The target was the UPF0102 protein DCM51_00045 from an Actinomycetes bacterium. Its binding site ran along a helix near the amino terminus and extended onto neighboring strands and loops.

Target sequence: MVPTPSHLLLGRWGEDLAASQLAALGWTILARQWRCPQGEADLIARDVDTGDLVVCEVKTRSSTRFGSPLEAITPQRMRRLQCVAYEWMRRFGHHGPVRIDAMAIIAPHDGSAVTIEHRRGLQ

Starting design, a 67-residue minibinder that met the site with two helices: MSEEEKEKEKEEFRKWFEGFARGFRKAGKQALEQAAKNGSKESKETVEKYARQMMQSMQRTAEEEFQ

This is the structural model for those sequences.
Amino acid sequence: MVPTPSHLLLGRWGEDLAASQLAALGWTILARQWRCPQGEADLIARDVDTGDLVVCEVKTRSSTRFGSPLEAITPQRMRRLQCVAYEWMRRFGHHGPVRIDAMAIIAPHDGSAVTIEHRRGLQ
Amino acid sequence: MSEEEKEKEKEEFRKWFEGFARGFRKAGKQALEQAAKNGSKESKETVEKYARQMMQSMQRTAEEEFQ
């Protein structure tokens, strides 16, 4: 069963959970669903330990049937996320290291445990 | 689409929704517990904000789709 509205809801909840996960690490959430001419970023945050500006791509699925969601992030998508990060820095006057992270969330529809894989430094 | 087909689709969507909602609520509670262990007031407040937003979104969806 894959009703059309279900993946929009799953994505929305996954992004909320991802933001809470980064906040639980002590990171500062700078923006969510931020859009600019170069593209869109799910989360922009500052890693409290490294000081990096992190653009975090969130991928939420109901299964791992096609492998980890993180394996589907293409080089083209990576380049776009980097451009979004640099546009953020230009617009808000920040400089420093940029990092692209990804967070895979697997939320089985039977209500069993959600799994979260946070992969740091995809570039 | 017949009334019977509409009712079947609603029931299938409800089951799908309730499974995901249960899993996400548990994960949100775990995030709150982790933030409490870290001891940061700012971290705990921020986690509470986002977990609450998620749960409110789930509640609104239930009210809109299943009334």

All structures and binding changes came from computer prediction, with none measured in a laboratory. Each mutant carried substitutions in the binder and was compared with the working design, the best one up to that point.

## Mutant 1

Calculations indicated that asparagine in place of Gly19, with isoleucine in place of Ala31, favored complex formation. On the binder's first helix, Ala31 had only grazed the target, whereas the longer, hydrophobic isoleucine lay against target Leu17, Ser20 and Gln21. Asn19 traded a backbone hydrogen bond with target Gly111 for a bond to the backbone of His109 and contact with Asp110. Either could have helped, and both entered the working design.

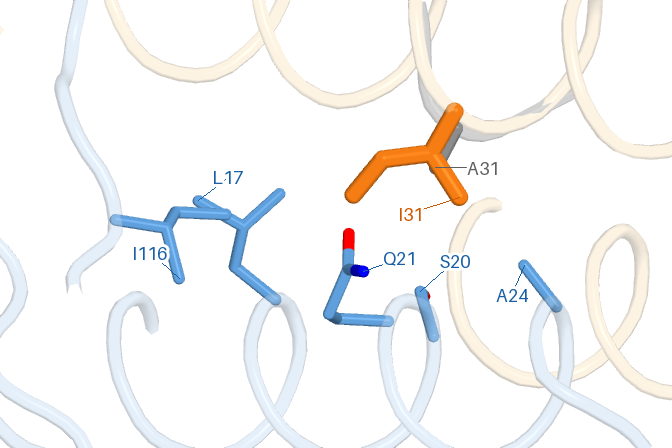
Isoleucine in place of Ala31 near target Leu17, Ser20 and Gln21, with the old side chain gray, the new one orange and target residues blue. The close-ups each come from a single predicted structure, whose polar contacts are dashed; the text follows the consensus of the predictions, so the two can differ.

## Mutant 2

Arginine in place of Gln53, with valine in place of Thr61, was predicted to underperform the working design. On the second helix, Gln53 had hydrogen-bonded to target Arg32. Arginine formed a salt bridge with target Asp16 but brought its positive charge close to Arg32. Val61 kept target Leu9 and added Trp13, while binder Trp16 lost Ser6 and Leu9. The cost could not be assigned to either substitution.

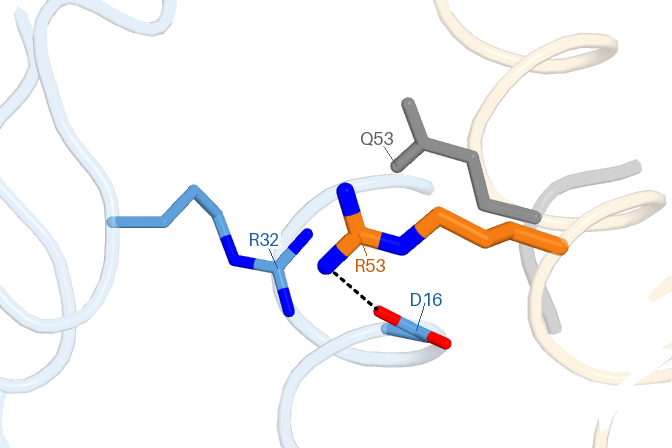
Arginine in place of Gln53, with target Asp16 and Arg32.

## Mutant 3

With valine in place of Ile31 and histidine in place of Tyr50, the binder was expected to bind far more weakly. Ile31 had covered target Leu17, Ser20 and Gln21, and Tyr50 had covered Ala19, Ser20, Ala23 and Ile29. Shrinking both may have removed too much packing, but the mutant could not be placed reliably on the target, so its contacts were unknown.

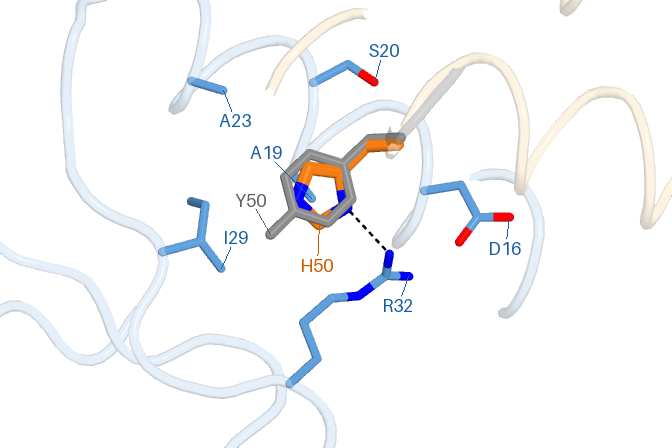
Histidine in place of Tyr50, with target Ala19, Ser20, Ala23 and Ile29.

## Mutant 4

The mutant with valine in place of Phe20 and arginine in place of Gln53 won on predicted affinity. Phe20 had reached target Leu10, Trp13, Ser62 and residues 107 to 109. Valine touched only Trp13 and His109, and binder Trp16 also gained His109. Arg53 sat near target Arg32, this time without a salt bridge. The smaller valine perhaps let the helix settle better, though its effect was not isolated. Both substitutions were carried forward.

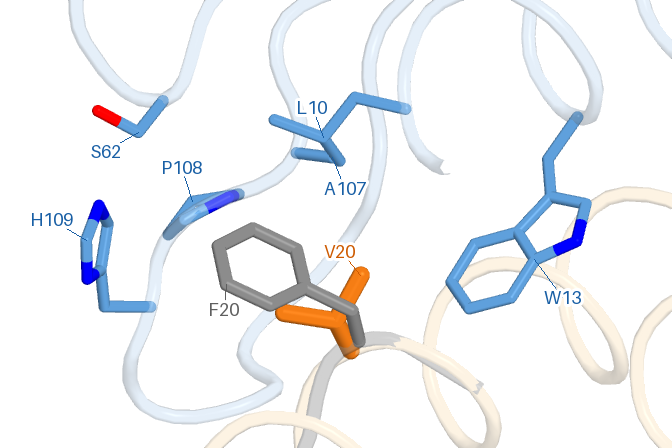
Valine in place of Phe20, with target Leu10, Trp13, Ala107 and His109.

## Mutant 5

Lysine in place of Arg53, with tyrosine in place of Glu65, was computed to be roughly neutral toward complex formation. Lysine preserved the positive charge beside target Arg32. Tyr65 retained the contact with target Pro3 and added a hydrogen bond to the backbone of Thr4, for no evident net gain. Neither was adopted.

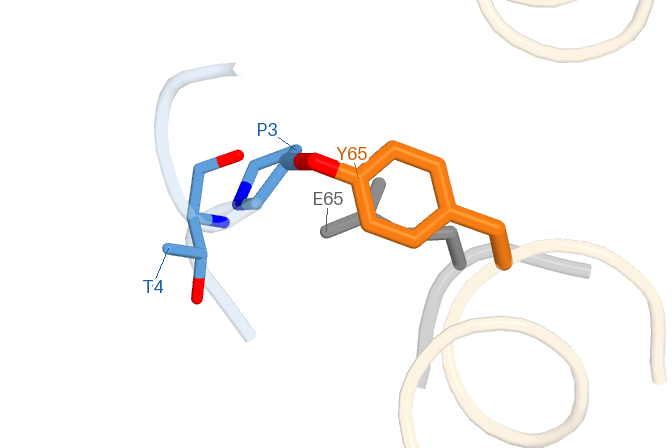
Tyrosine in place of Glu65, with target Pro3 and Thr4.

## Mutant 6

The combination of lysine in place of Ala27 and glutamine in place of Val47 fell far below the working design in the predictions. Ala27 had rested on target Leu17 and Val114, and lysine extended to Ile116, putting a charge among hydrophobic side chains. Gln47 kept target Ala23 and Ala24 but lost Ser20. Both sites plausibly suited something smaller and less polar.

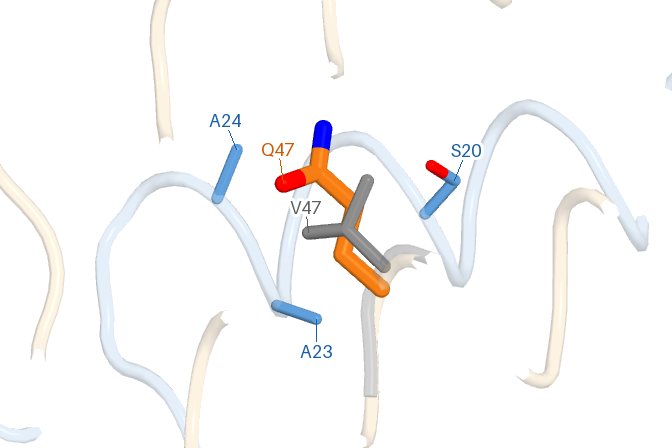
Glutamine in place of Val47, with target Ser20, Ala23 and Ala24.

## Mutant 7

A binder with histidine in place of both Arg22 and Ala27 was predicted to bind more weakly. Arg22 had brushed target Asp110 and Gly111, while His22 made no lasting contact. His27 added target Ile116 and a hydrogen bond to the backbone of Val114. Binder Asn19, however, left target His109 and Asp110 for Ser112, suggesting that the larger residue at 27 had shifted the helix against this loop.

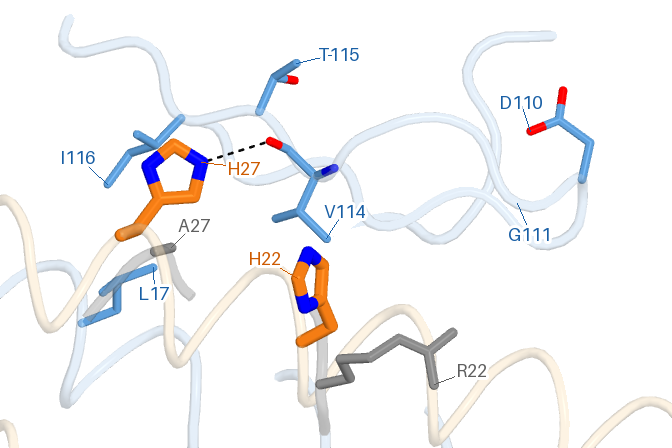
Histidine in place of Ala27 and Arg22, with target Leu17, Asp110, Gly111, Val114 and Ile116.

## Mutant 8

With tryptophan in place of Ala27 and isoleucine in place of Thr46, the mutant lost on computed affinity. Ile46 touched target Ala23, as threonine had. Trp27 made the same contacts as His27, and the same rearrangement followed: binder Asn19 moved to target Ser112, and binder Trp16 lost Leu9 while bonding to the backbone of Ala107. The repetition pointed to bulk at 27 as the likely problem.

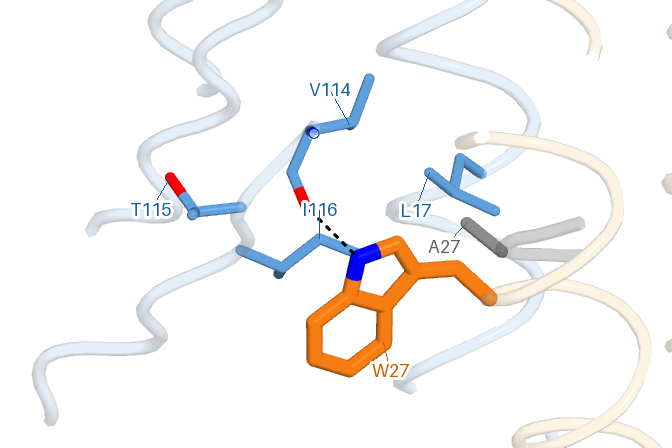
Tryptophan in place of Ala27, with target Leu17, Val114 and Ile116.

## Mutant 9

Calculations indicated that histidine in place of Tyr50, on its own, left complex formation about unchanged. Histidine kept target Ala19 and Ser20, gave up Ile29, and hydrogen-bonded to Arg32 where tyrosine had packed against it. The bond may have offset the lost surface. This cast suspicion on Val31 in mutant 3, although the background had since changed. Tyr50 stayed.

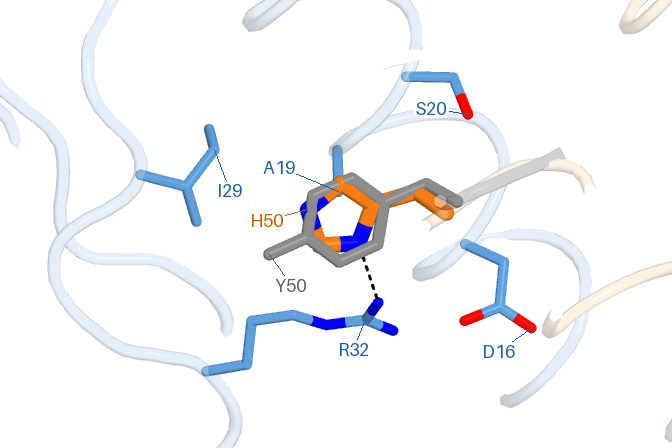
Histidine in place of Tyr50, with target Ala19, Ser20, Ile29 and Arg32.

## Mutant 10

Glutamate in place of Trp16, with arginine in place of Asn19, was predicted to trail the working design. The binder's tryptophan had spanned target Ser6, Leu9, Leu10, Trp13 and His109. Glutamate retained only His109, to which it hydrogen-bonded. Since Arg19 reproduced the contacts of asparagine, losing the broad aromatic surface was the likelier cause.

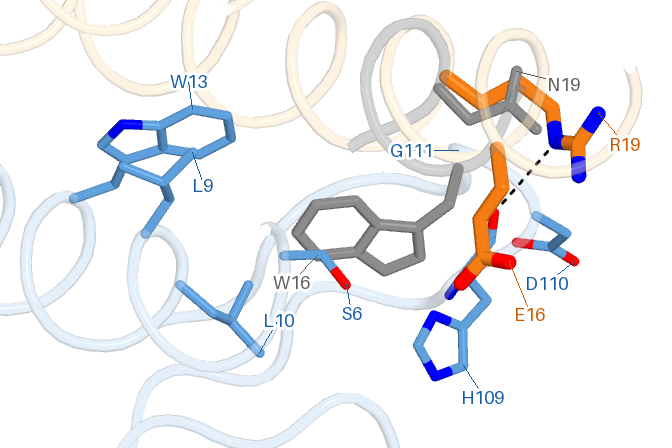
Glutamate in place of Trp16 and arginine in place of Asn19, with target Leu9, Leu10, Trp13, His109 and Asp110.

## Mutant 11

Phenylalanine in place of Met54 gave weaker modelled binding. Methionine had lain across target Trp13, Asp16 and Leu17, with a backbone hydrogen bond to Asp16. Phenylalanine lost that bond and the Trp13 contact, and binder Trp16 also parted from Trp13. A flexible chain apparently fitted here better than a rigid ring.

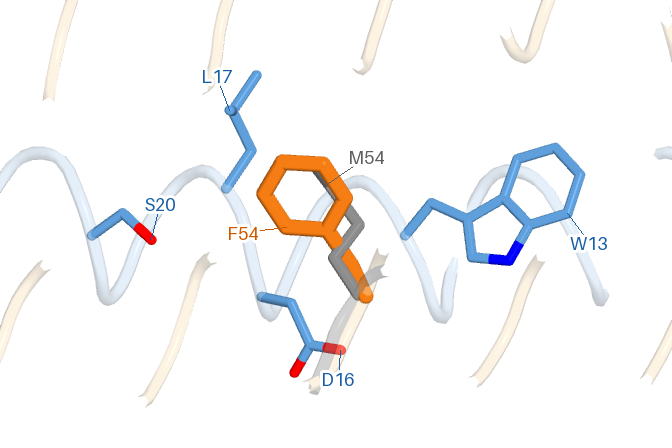
Phenylalanine in place of Met54, with target Trp13, Asp16 and Leu17.

## Mutant 12

The mutant with leucine in place of Phe17 and glutamine in place of Tyr50 lost on predicted affinity. Leu17 still met target Trp13, and Gln50 made the same contacts as the tolerated histidine. Elsewhere, binder Met54 lost target Trp13, binder Phe24 lost Ile105, and binder Asn19 lost its bond to His109. Removing two aromatic rings may have loosened the fit, but their shares were unresolved.

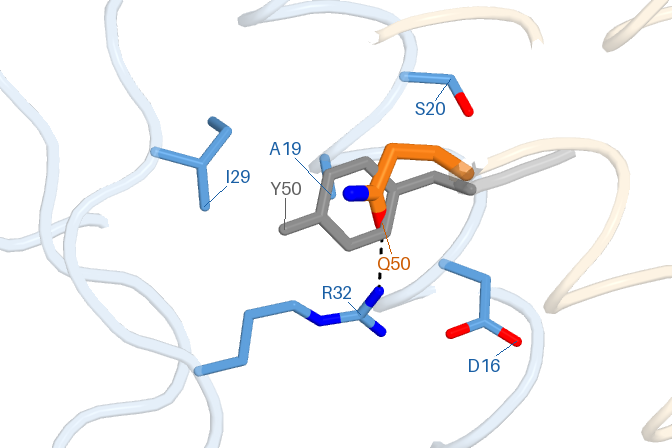
Glutamine in place of Tyr50, with target Ala19, Ser20, Ile29 and Arg32.

## Mutant 13

Leucine in place of Val20 was calculated to disfavor complex formation. Valine had touched target Trp13 and His109, whereas leucine met only Ala107, and binder Trp16 lost target Leu10 and Trp13. Together with mutant 4, this suggested that a compact residue at 20 let the neighboring tryptophan seat properly.

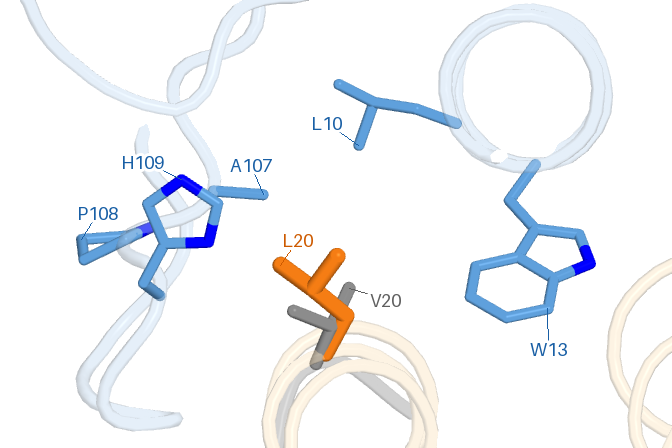
Leucine in place of Val20, with target Trp13, Ala107 and His109.

## Mutant 14

The pairing of glycine in place of Thr46 and isoleucine in place of Val47 underperformed the working design in the calculations. Glycine gave up most of threonine's contact with target Ala23, and it also tends to destabilize helices. Ile47, like glutamine earlier, kept target Ala23 and Ala24 but lost Ser20. Either change could have been responsible.

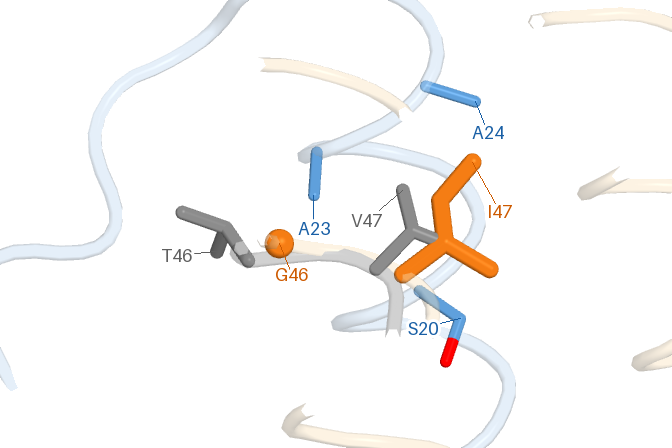
Isoleucine in place of Val47 and glycine in place of Thr46, with target Ser20, Ala23 and Ala24.

## Mutant 15

With tryptophan in place of Ser43, the binder was expected to bind less strongly. Tryptophan preserved serine's hydrogen bond to the backbone of target Ala23 and added packing against Ala24, Leu25 and Gly26. These contacts did not explain the decline.

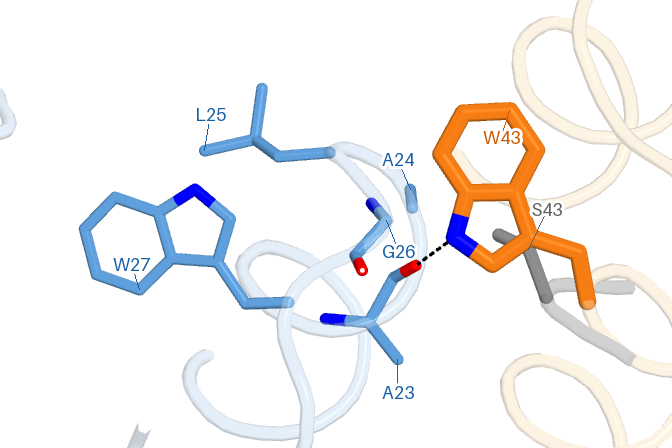
Tryptophan in place of Ser43, with target Ala23, Ala24, Leu25 and Gly26.

## Mutant 16

The mutant with serine in place of Thr61 and lysine in place of Glu65 came out behind on computed affinity. Lacking threonine's methyl group, serine only grazed target Leu9. Lys65 reversed the charge but still lay against target Pro3. The thinner packing on Leu9 was a plausible, though unproven, cause.

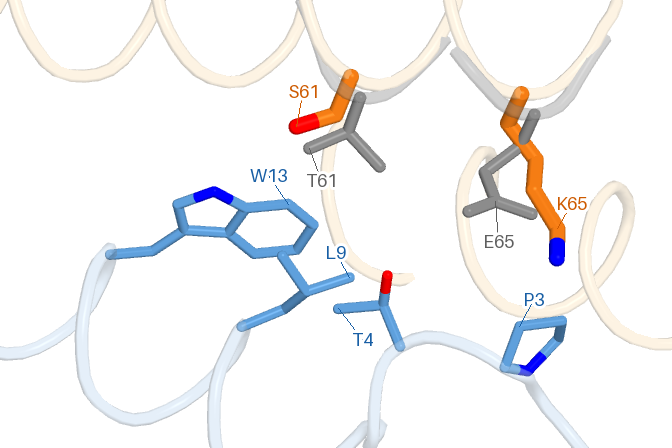
Lysine in place of Glu65 and serine in place of Thr61, with target Pro3 and Leu9.

## Mutant 17

Calculations indicated that alanine in place of Val47 favored complex formation. Alanine kept target Ala23 and Ala24 and replaced packing on Ser20 with a backbone hydrogen bond, although binder Ser43 lost its bond to Ala23. The small side chain probably let the helices approach more closely, consistent with the poorer predictions for the glutamine and isoleucine mutants. Ala47 was adopted.

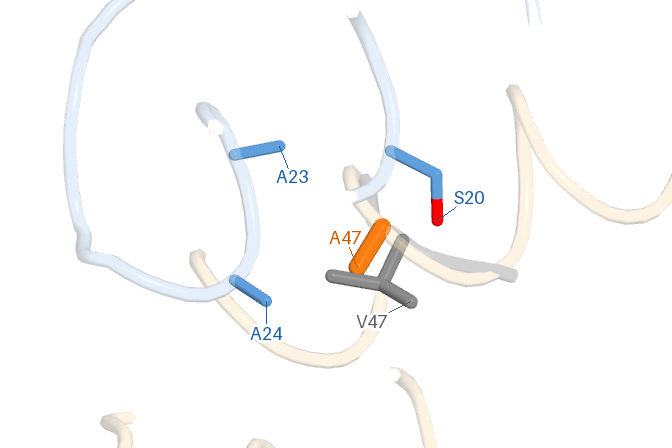
Alanine in place of Val47, with target Ser20, Ala23 and Ala24.

## The resulting design

Mutant 17 was the best overall, carrying Asn19, Val20, Ile31, Ala47 and Arg53. It was predicted to bind far better than the starting design, with a confidently modelled interface.

Final sequence: MSEEEKEKEKEEFRKWFENVARGFRKAGKQILEQAAKNGSKESKETAEKYARRMMQSMQRTAEEEFQ

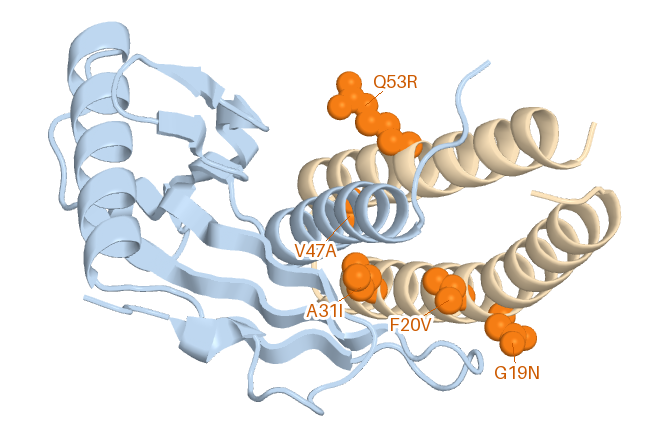
The final complex, with the target pale blue, the binder pale orange and side chains that differ from the start as orange spheres.

The predictions favored a binder that enclosed the target helix in hydrophobic side chains. Binder Trp16, Phe17, Val20, Met54 and Met58 surrounded target Trp13, with a broad ring preferred at 16 and a flexible chain at 54. Binder Phe24, never varied, bridged from that helix to target Ile105, Ala107 and Val114, while Ile31 covered target Leu17, Ser20 and Gln21.

Between these larger residues, the predictions favored compact ones: valine at 20, alanine at 47 and, on evidence from paired substitutions, alanine at 27. Toward the edges, binder Asn19 hydrogen-bonded to the target's His109 loop, position 50 accepted tyrosine or histidine, and position 53 showed no clear benefit from any one side chain.

The changes to avoid, as far as the models showed, were added bulk at 20, 27, 43 or 47, a rigid ring at 54, and probably the loss of packing at 16, 31 or 61. Extra contacts alone were a poor guide, since several mutants gained them while predicted binding fell.